Client: The target is the anti-restriction nuclease: MIIDSQSVVQYTIKIDILEELYKFLPNLYYSIVNELVEELHLENNDFLIGTYKDLSKAGYFYVIPAPGKSIDDVLKTIMIYVHDYEIEDYFE

The starting nanobody is: QVQLQESGGGLVQAGGSLRLSCAASGNTDSIRSMGWYRQAPGKEREFVAAIDRKGLAVYADSVKGRFTISRDNAKNTVYLQMNSLKPEDTAVYYCASRRREYWGQGTQVTVSS

Folding the sequences together gives this model.
């Protein structure tokens, strides 16, 4: 989907636990992140989310809410999905 | 397998309140986040609220400030407290696991004006 960038607001967010996962388990990081982005798009139609290709940007995401959608609500939705992976368990 | 069973629906006057419950049984260790969805006659099923195991919650805009989702992990039960009900809230309410692989049978909520 192509979105007119002048009509939307783009945010950059960092998800600390995913940045940490990349440092220790980079293959798992890519697997989880690919699935996370796919699931979020499959199940939600009121924001876009993606990764940056820059290797220094592990754990960072661009987020584009639909017009009128609160960025706070989008972030809560994203974090619910992230929490379901229980990433902390991989560090114990 | 997981079984989900809703309860607490009924008929209520506009402005009233109801509390829905969703009890999970079976292999409940596999359940993470849970949500409520609703379907009014002639409409598509729509998202209402979701909550993860840590208690983080998100709501549809149409119910914010009126509905509160909560969970009791020890009882494997999720609740939806519905206040200030409107006729537009009339629907069958379903609880579901995230990824929507497990669904309850639904409970009818009818709000009369």
């Amino acid at each position: 989907m192509i979105i007119d960038s002048q009509s939307v607001v783009q945010y950059t967010i960092k998800i600390d636990i995913l940045e940490e996962l990349y440092k220790f388990l980079p293959n798992l990081y890519y697997s989880i992140v690919n699935e996370l982005v796919e699931e979020l798009h499959l199940e939600n139609n009121d924001f876009l989310i993606g990764t940056y290709k820059d290797l220094s940007k592990a754990g960072y995401f661009y987020v584009i809410p639909a017009p009128g959608k609160s960025i706070d609500d989008v972030l809560k939705t994203i974090m619910i999905y992230v929490h379901d992976y229980e990433i902390e368990d991989y560090f114990e | 397998q997981v079984q989900l069973q809703e309860s607490g629906g009924g008929l209520v006057q506009a402005g009233g309140s109801l509390r829905l419950s969703c009890a999970a049984s079976g292999n409940t260790d596999s359940i993470r986040s849970m949500g409520w969805y609703r379907q009014a006659p002639g409409k598509e099923r729509e998202f209402v609220a979701a909550i993860d195991r840590k208690g983080l919650a998100v709501y549809a805009d149409s119910v914010k400030g009126r509905f509160t989702i909560s969970r009791d992990n020890a009882k494997n039960t999720v609740y939806l407290q519905m206040n200030s009900l409107k006729p537009e809230d009339t629907a069958v309410y379903y609880c579901a696991s995230r990824r929507r692989e497990y669904w309850g049978q639904g409970t009818q909520v009818t709000v009369s004006s």

Consultant: Every structure and binding effect discussed here comes from computed models of the complex, with nothing measured.

Client: Numbering each chain sequentially, what does R32K+E101K do in the nanobody?

Consultant: It is predicted to boost binding and becomes the working design. In CDR1, lysine keeps arginine's salt bridge to target E86 and its contact with target D84, though it no longer lies against E86. Position 101 in CDR3 has no stable contact either way. Added positive charge may suit this acidic surface, but neither replacement can be credited alone.

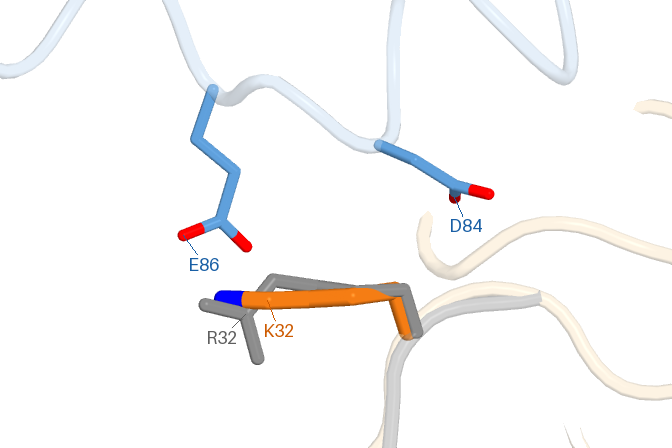
R32K beside target D84 and E86, with the old side chain gray, the new one orange and target residues blue. Throughout, dashed lines are the polar contacts of just the one model drawn; the description keeps to bonds found in a majority of the models.

Client: What about I31V+K101H?

Consultant: The predicted effect is positive, and both replacements join the working design. Neither position holds a lasting contact with the target before or after, so the contacts do not explain the gain.

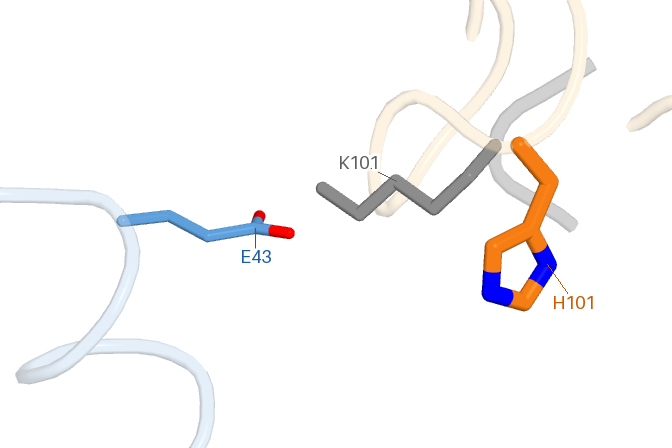
K101H shown with target E43.

Client: How does V58I fare?

Consultant: It is strongly disfavored by the calculation, so valine stays. V58 in CDR2 rests against target D73, K76 and I80, along a helix. Isoleucine keeps the last two but exchanges D73 for T77, which suggests that even one extra carbon disturbs the fit.

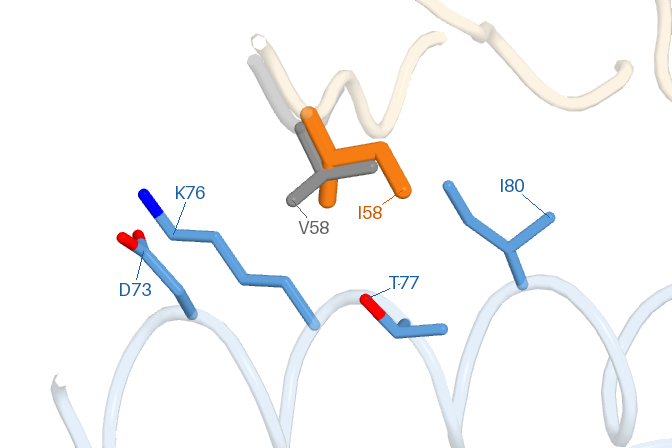
V58I with target D73, K76, T77 and I80.

Client: And D52Y+A57Y?

Consultant: This mutant is predicted to destabilize the complex greatly and is dropped. In CDR2, D52 lies against target I80 and hydrogen-bonds to target H83, while A57 only grazes target K76 and I80. The mutant cannot be placed reliably, so its contacts are unknown. Two bulky rings may simply not fit.

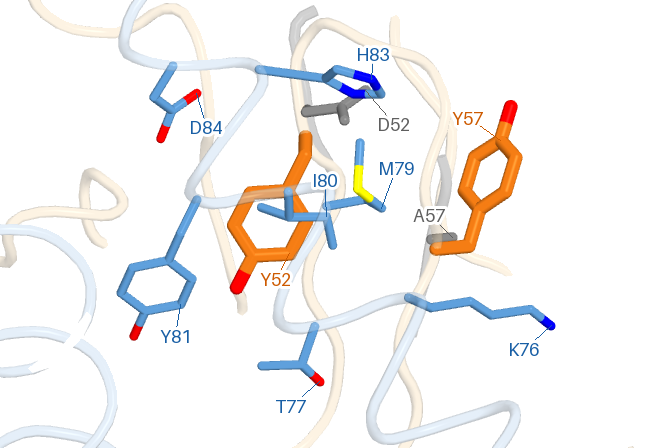
D52Y+A57Y laid onto the working design's pose, with target K76, I80 and H83.

Client: What happens with K54Q+V58L?

Consultant: Predicted binding diminishes sharply, and the working design stands. Glutamine in CDR2 stays against target H83 and adds a hydrogen bond to it, but loses lysine's salt bridge to target E88. Leucine meets target D73 and T77, leaving K76 and I80. Either the lost charge pair or the shifted packing could be responsible.

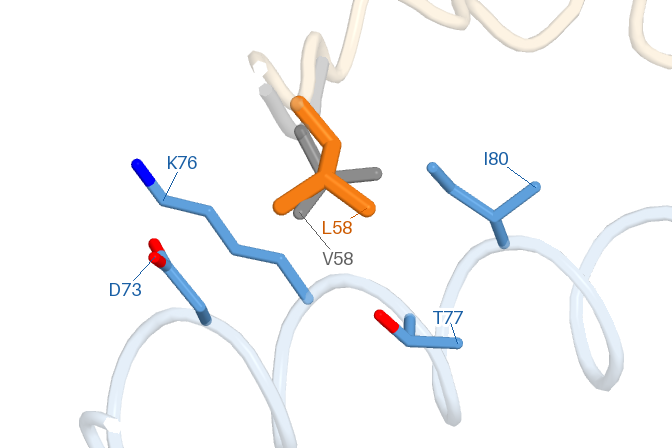
V58L with target D73, K76, T77 and I80.

Client: What does S33T+R98N do?

Consultant: Its predicted effect is strongly negative, so the pair is not adopted. Threonine in CDR1 keeps both of serine's hydrogen bonds to target D84 and adds contact with target I80. In CDR3, position 98 loses its faint touch on target Y81, while R99 gains target Y81 and a salt bridge to D84, and R100 reaches target E43. Binder V58 loses target D73. These mostly added contacts do not readily explain the result.

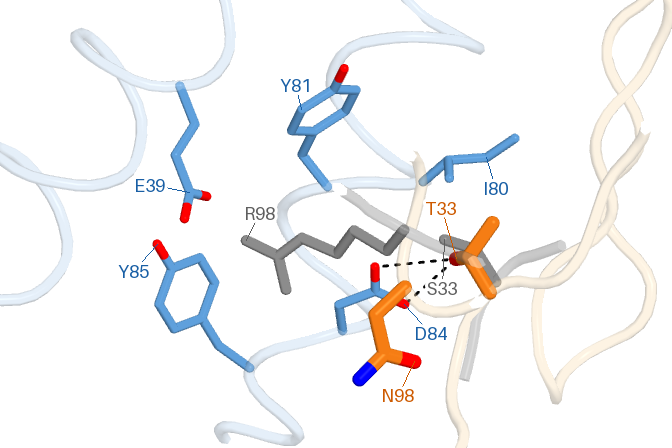
S33T+R98N with target I80, Y81 and D84.

Client: And S33N+R98E, at the same positions?

Consultant: The calculation heavily disfavors it, and it is set aside. No dependable binding arrangement emerges. Asparagine may disrupt serine's hydrogen bonds to target D84, and glutamate brings negative charge toward an acidic region, but their effects cannot be separated.

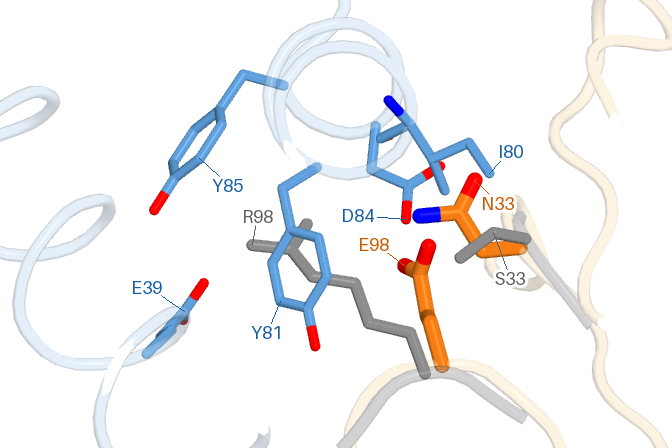
S33N+R98E laid onto the working design's pose, with target E39, Y81 and D84.

Client: How about D29S+K32R?

Consultant: It is predicted to diminish binding, so D29 and K32 remain. Position 29 in CDR1 has no stable contact in either form. Arginine keeps the salt bridge to target E86, lies against that residue and adds a hydrogen bond to the backbone of target D84. Those extra contacts leave the decline unexplained.

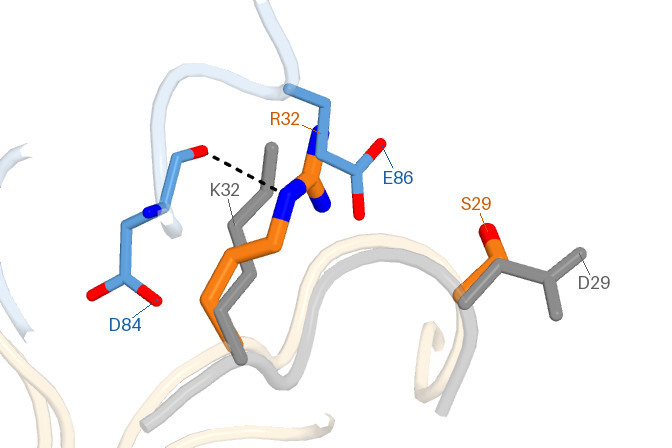
D29S+K32R with target D84 and E86.

Client: What is the prediction for S33K?

Consultant: It is predicted to destabilize the complex severely, and serine stays. The model finds no trustworthy placement for this mutant. A positive charge near target D84 might look attractive, but a long side chain probably cannot fit where serine makes its short hydrogen bonds.

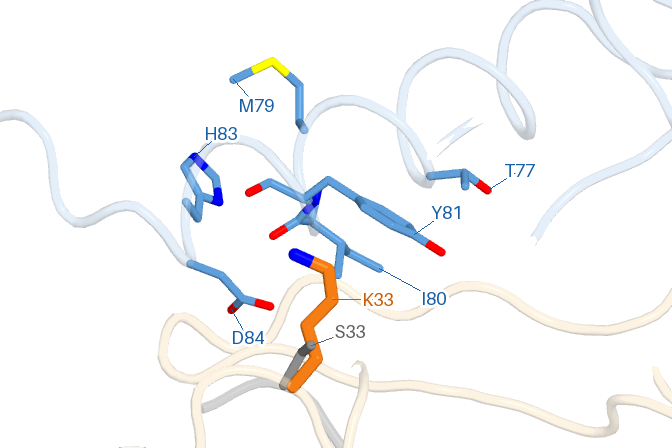
S33K laid onto the working design's pose, with target I80, H83 and D84.

Client: And R98N alone?

Consultant: That is predicted to boost binding greatly, and it enters the working design. Arginine only brushes target Y81, and asparagine only brushes target D84, so the gain probably comes through its neighbors. Binder R99 now lies against target Y81 and forms a salt bridge with D84, while binder R100 hydrogen-bonds to the backbone of target E43. This also points to S33T as the harmful part of S33T+R98N.

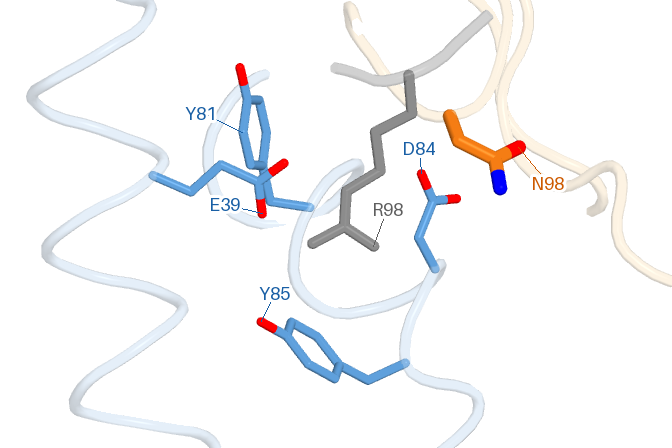
R98N with target E39, Y81, D84 and Y85.

Client: What does K32F+K54E do?

Consultant: The predicted effect is very negative, and neither replacement is kept. Phenylalanine still touches target D84 and E86 but cannot form the salt bridge to E86. Glutamate loses the bridge to target E88 and most of the contact with target H83. Removing two positive charges and adding a negative one probably suits this acidic patch poorly.

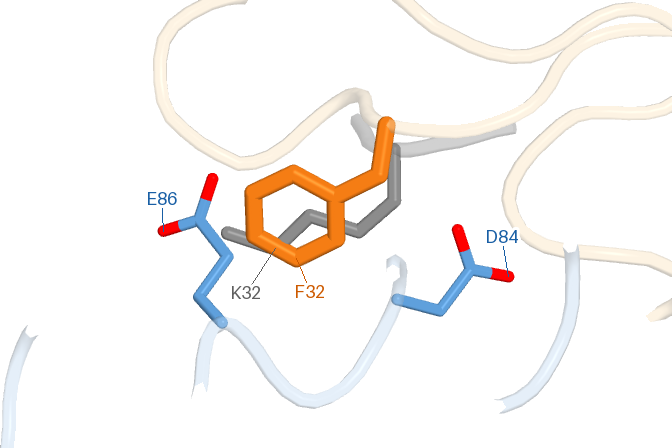
K32F with target D84 and E86.

Client: How does V58K+R100N come out?

Consultant: It is strongly disfavored by the calculation and is dropped. Lysine keeps target K76 and hydrogen-bonds to T77, but gives up valine's contacts with target D73 and I80. Asparagine loses arginine's hold on target E43. Either loss could matter.

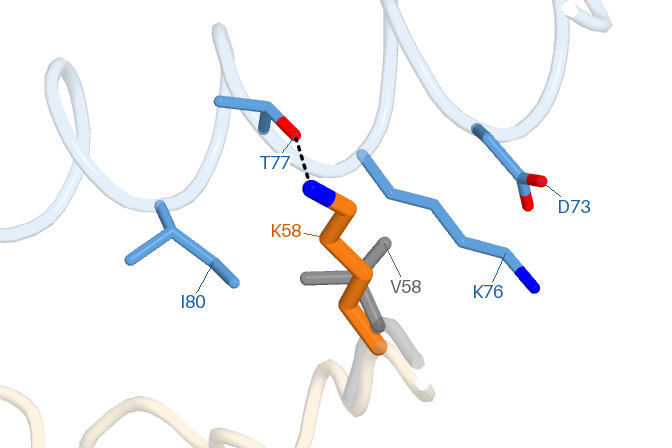
V58K with target D73, K76, T77 and I80.

Client: What about D52N?

Consultant: It is predicted to diminish binding drastically, so aspartate stays. D52 sits against target I80 and hydrogen-bonds to target H83, whereas the mutant has no reliable modelled position. Since asparagine is nearly the same size, the negative charge or the second accepting oxygen seems to be what counts.

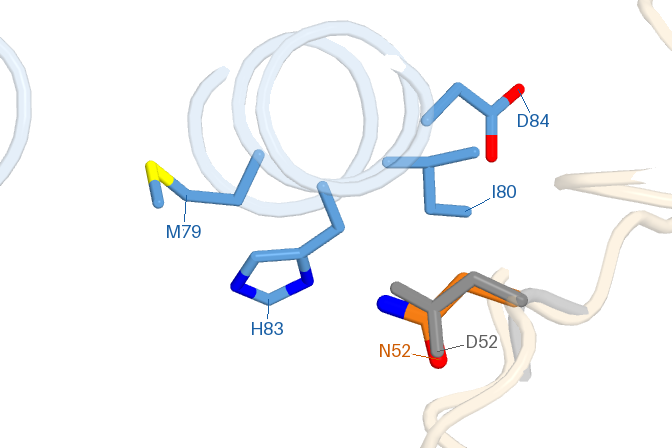
D52N laid onto the working design's pose, with target I80 and H83.

Client: And K54T+R99I?

Consultant: A large destabilization is predicted, leaving the working design unchanged. Threonine loses the salt bridge to target E88 and scarcely reaches H83. Isoleucine keeps target Y81 but loses the bridges to E39 and D84. Binder K32 trades its bridge to target E86 for a hydrogen bond to the D84 backbone, and binder R100 trades its backbone bond to target E43 for a salt bridge. The net loss of charge pairs is a plausible cause.

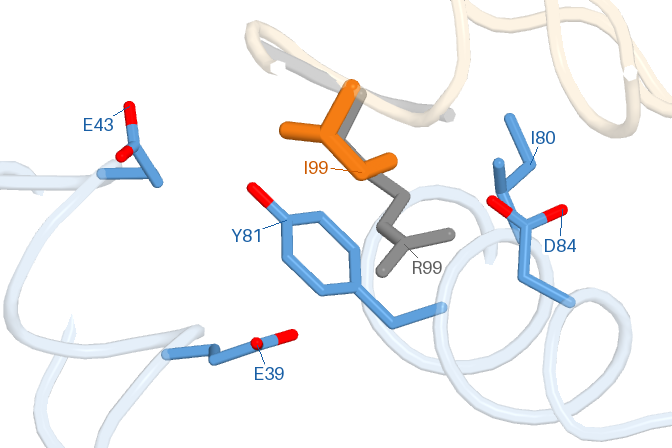
R99I with target E39, Y81 and D84.

Client: What happens with S33D+V58E?

Consultant: The calculation strongly disfavors this mutant, and it is discarded. Its placement is too uncertain to give contacts. Aspartate would face target D84 and glutamate would lie near target D73, so repulsion at either site is possible.

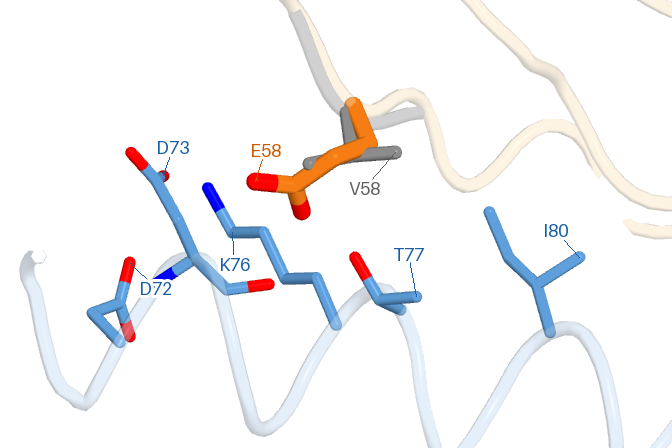
V58E laid onto the working design's pose, with target D73, K76 and I80.

Client: How does N98I fare?

Consultant: Its predicted effect is strongly negative, so asparagine remains. Where asparagine just skims target D84, isoleucine lies against target Y81 and makes a backbone hydrogen bond to it. Binder K32 also gains a bond to the backbone of target D84. However, binder R99 loses target Y81 and D84, including that salt bridge. Direct contact at 98 apparently costs more valuable contacts next door.

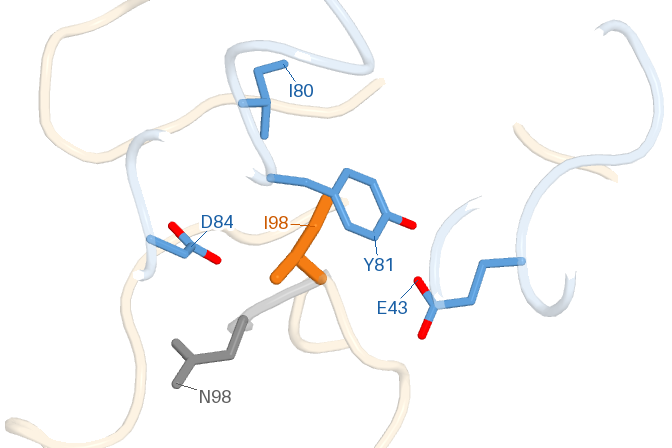
N98I with target Y81 and D84.

Client: What about S33R+L56W?

Consultant: It is predicted to destabilize the complex greatly and is not carried forward. S33 hydrogen-bonds to target D84, and L56 in CDR2 nestles against target K76, M79 and I80. The mutant yields no credible arrangement, perhaps because one or both larger side chains crowd the helix.

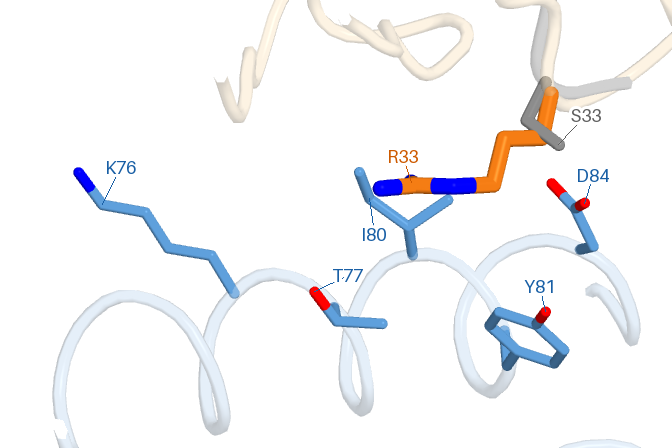
S33R laid onto the working design's pose, with target I80, Y81 and D84.

Client: And S33E?

Consultant: Binding is predicted to diminish steeply, so serine is retained. Glutamate keeps the backbone hydrogen bond to target D84 and touches I80, but loses the side-chain bond and puts one acid beside another. Binder K32 loses target E86 and binder V58 loses target D73. New links from K32 to the target's D84 backbone and from binder R99 to target E43 apparently do not compensate.

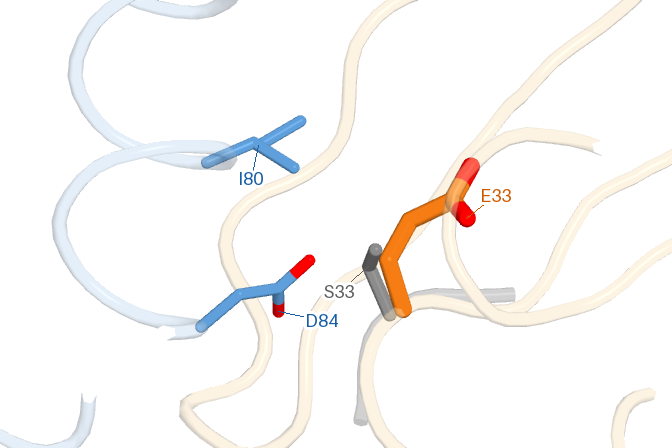
S33E with target I80 and D84.

Client: Which design is best overall?

Consultant: The one carrying I31V+R32K+R98N+E101H. It is predicted to bind far better than the starting nanobody, and its interface is modelled with confidence: QVQLQESGGGLVQAGGSLRLSCAASGNTDSVKSMGWYRQAPGKEREFVAAIDRKGLAVYADSVKGRFTISRDNAKNTVYLQMNSLKPEDTAVYYCASNRRHYWGQGTQVTVSS

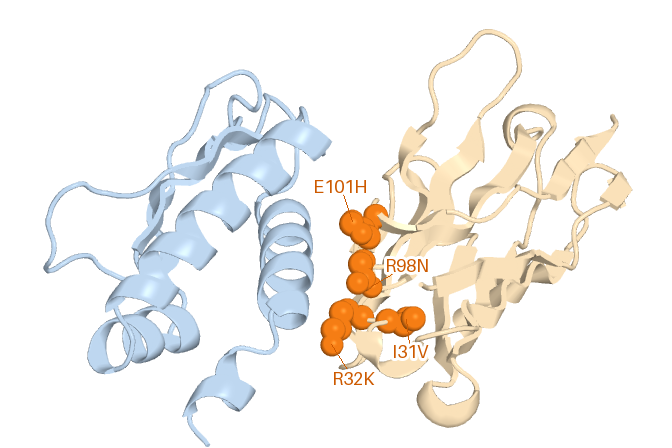
The final complex, with the target pale blue, the binder pale orange and side chains that differ from the start as orange spheres.

Client: What does this target want from a binder?

Consultant: The predictions favor positive side chains facing its acids. Binder K32 and R53 pair with target E86, K54 with target E88, framework K64 with target D73, and R99 with target E39 and D84, while R100 holds the backbone of target E43. R53 and K64 are never varied, so their value rests on contacts alone.

Against the helix around target I80, the predictions favor a close fit: small, hydrogen-bonding serine at binder position 33, aspartate at 52 for target H83, and modest hydrophobic side chains, leucine at 56 and valine at 58. At 98 they favor asparagine, which seems to let R99 and R100 engage.

They disfavor enlarging S33 or V58, neutralizing D52, placing isoleucine at 98, and combinations that strip away salt bridges. Extra contacts alone do not reliably improve predicted binding, especially when a neighbor loses its own.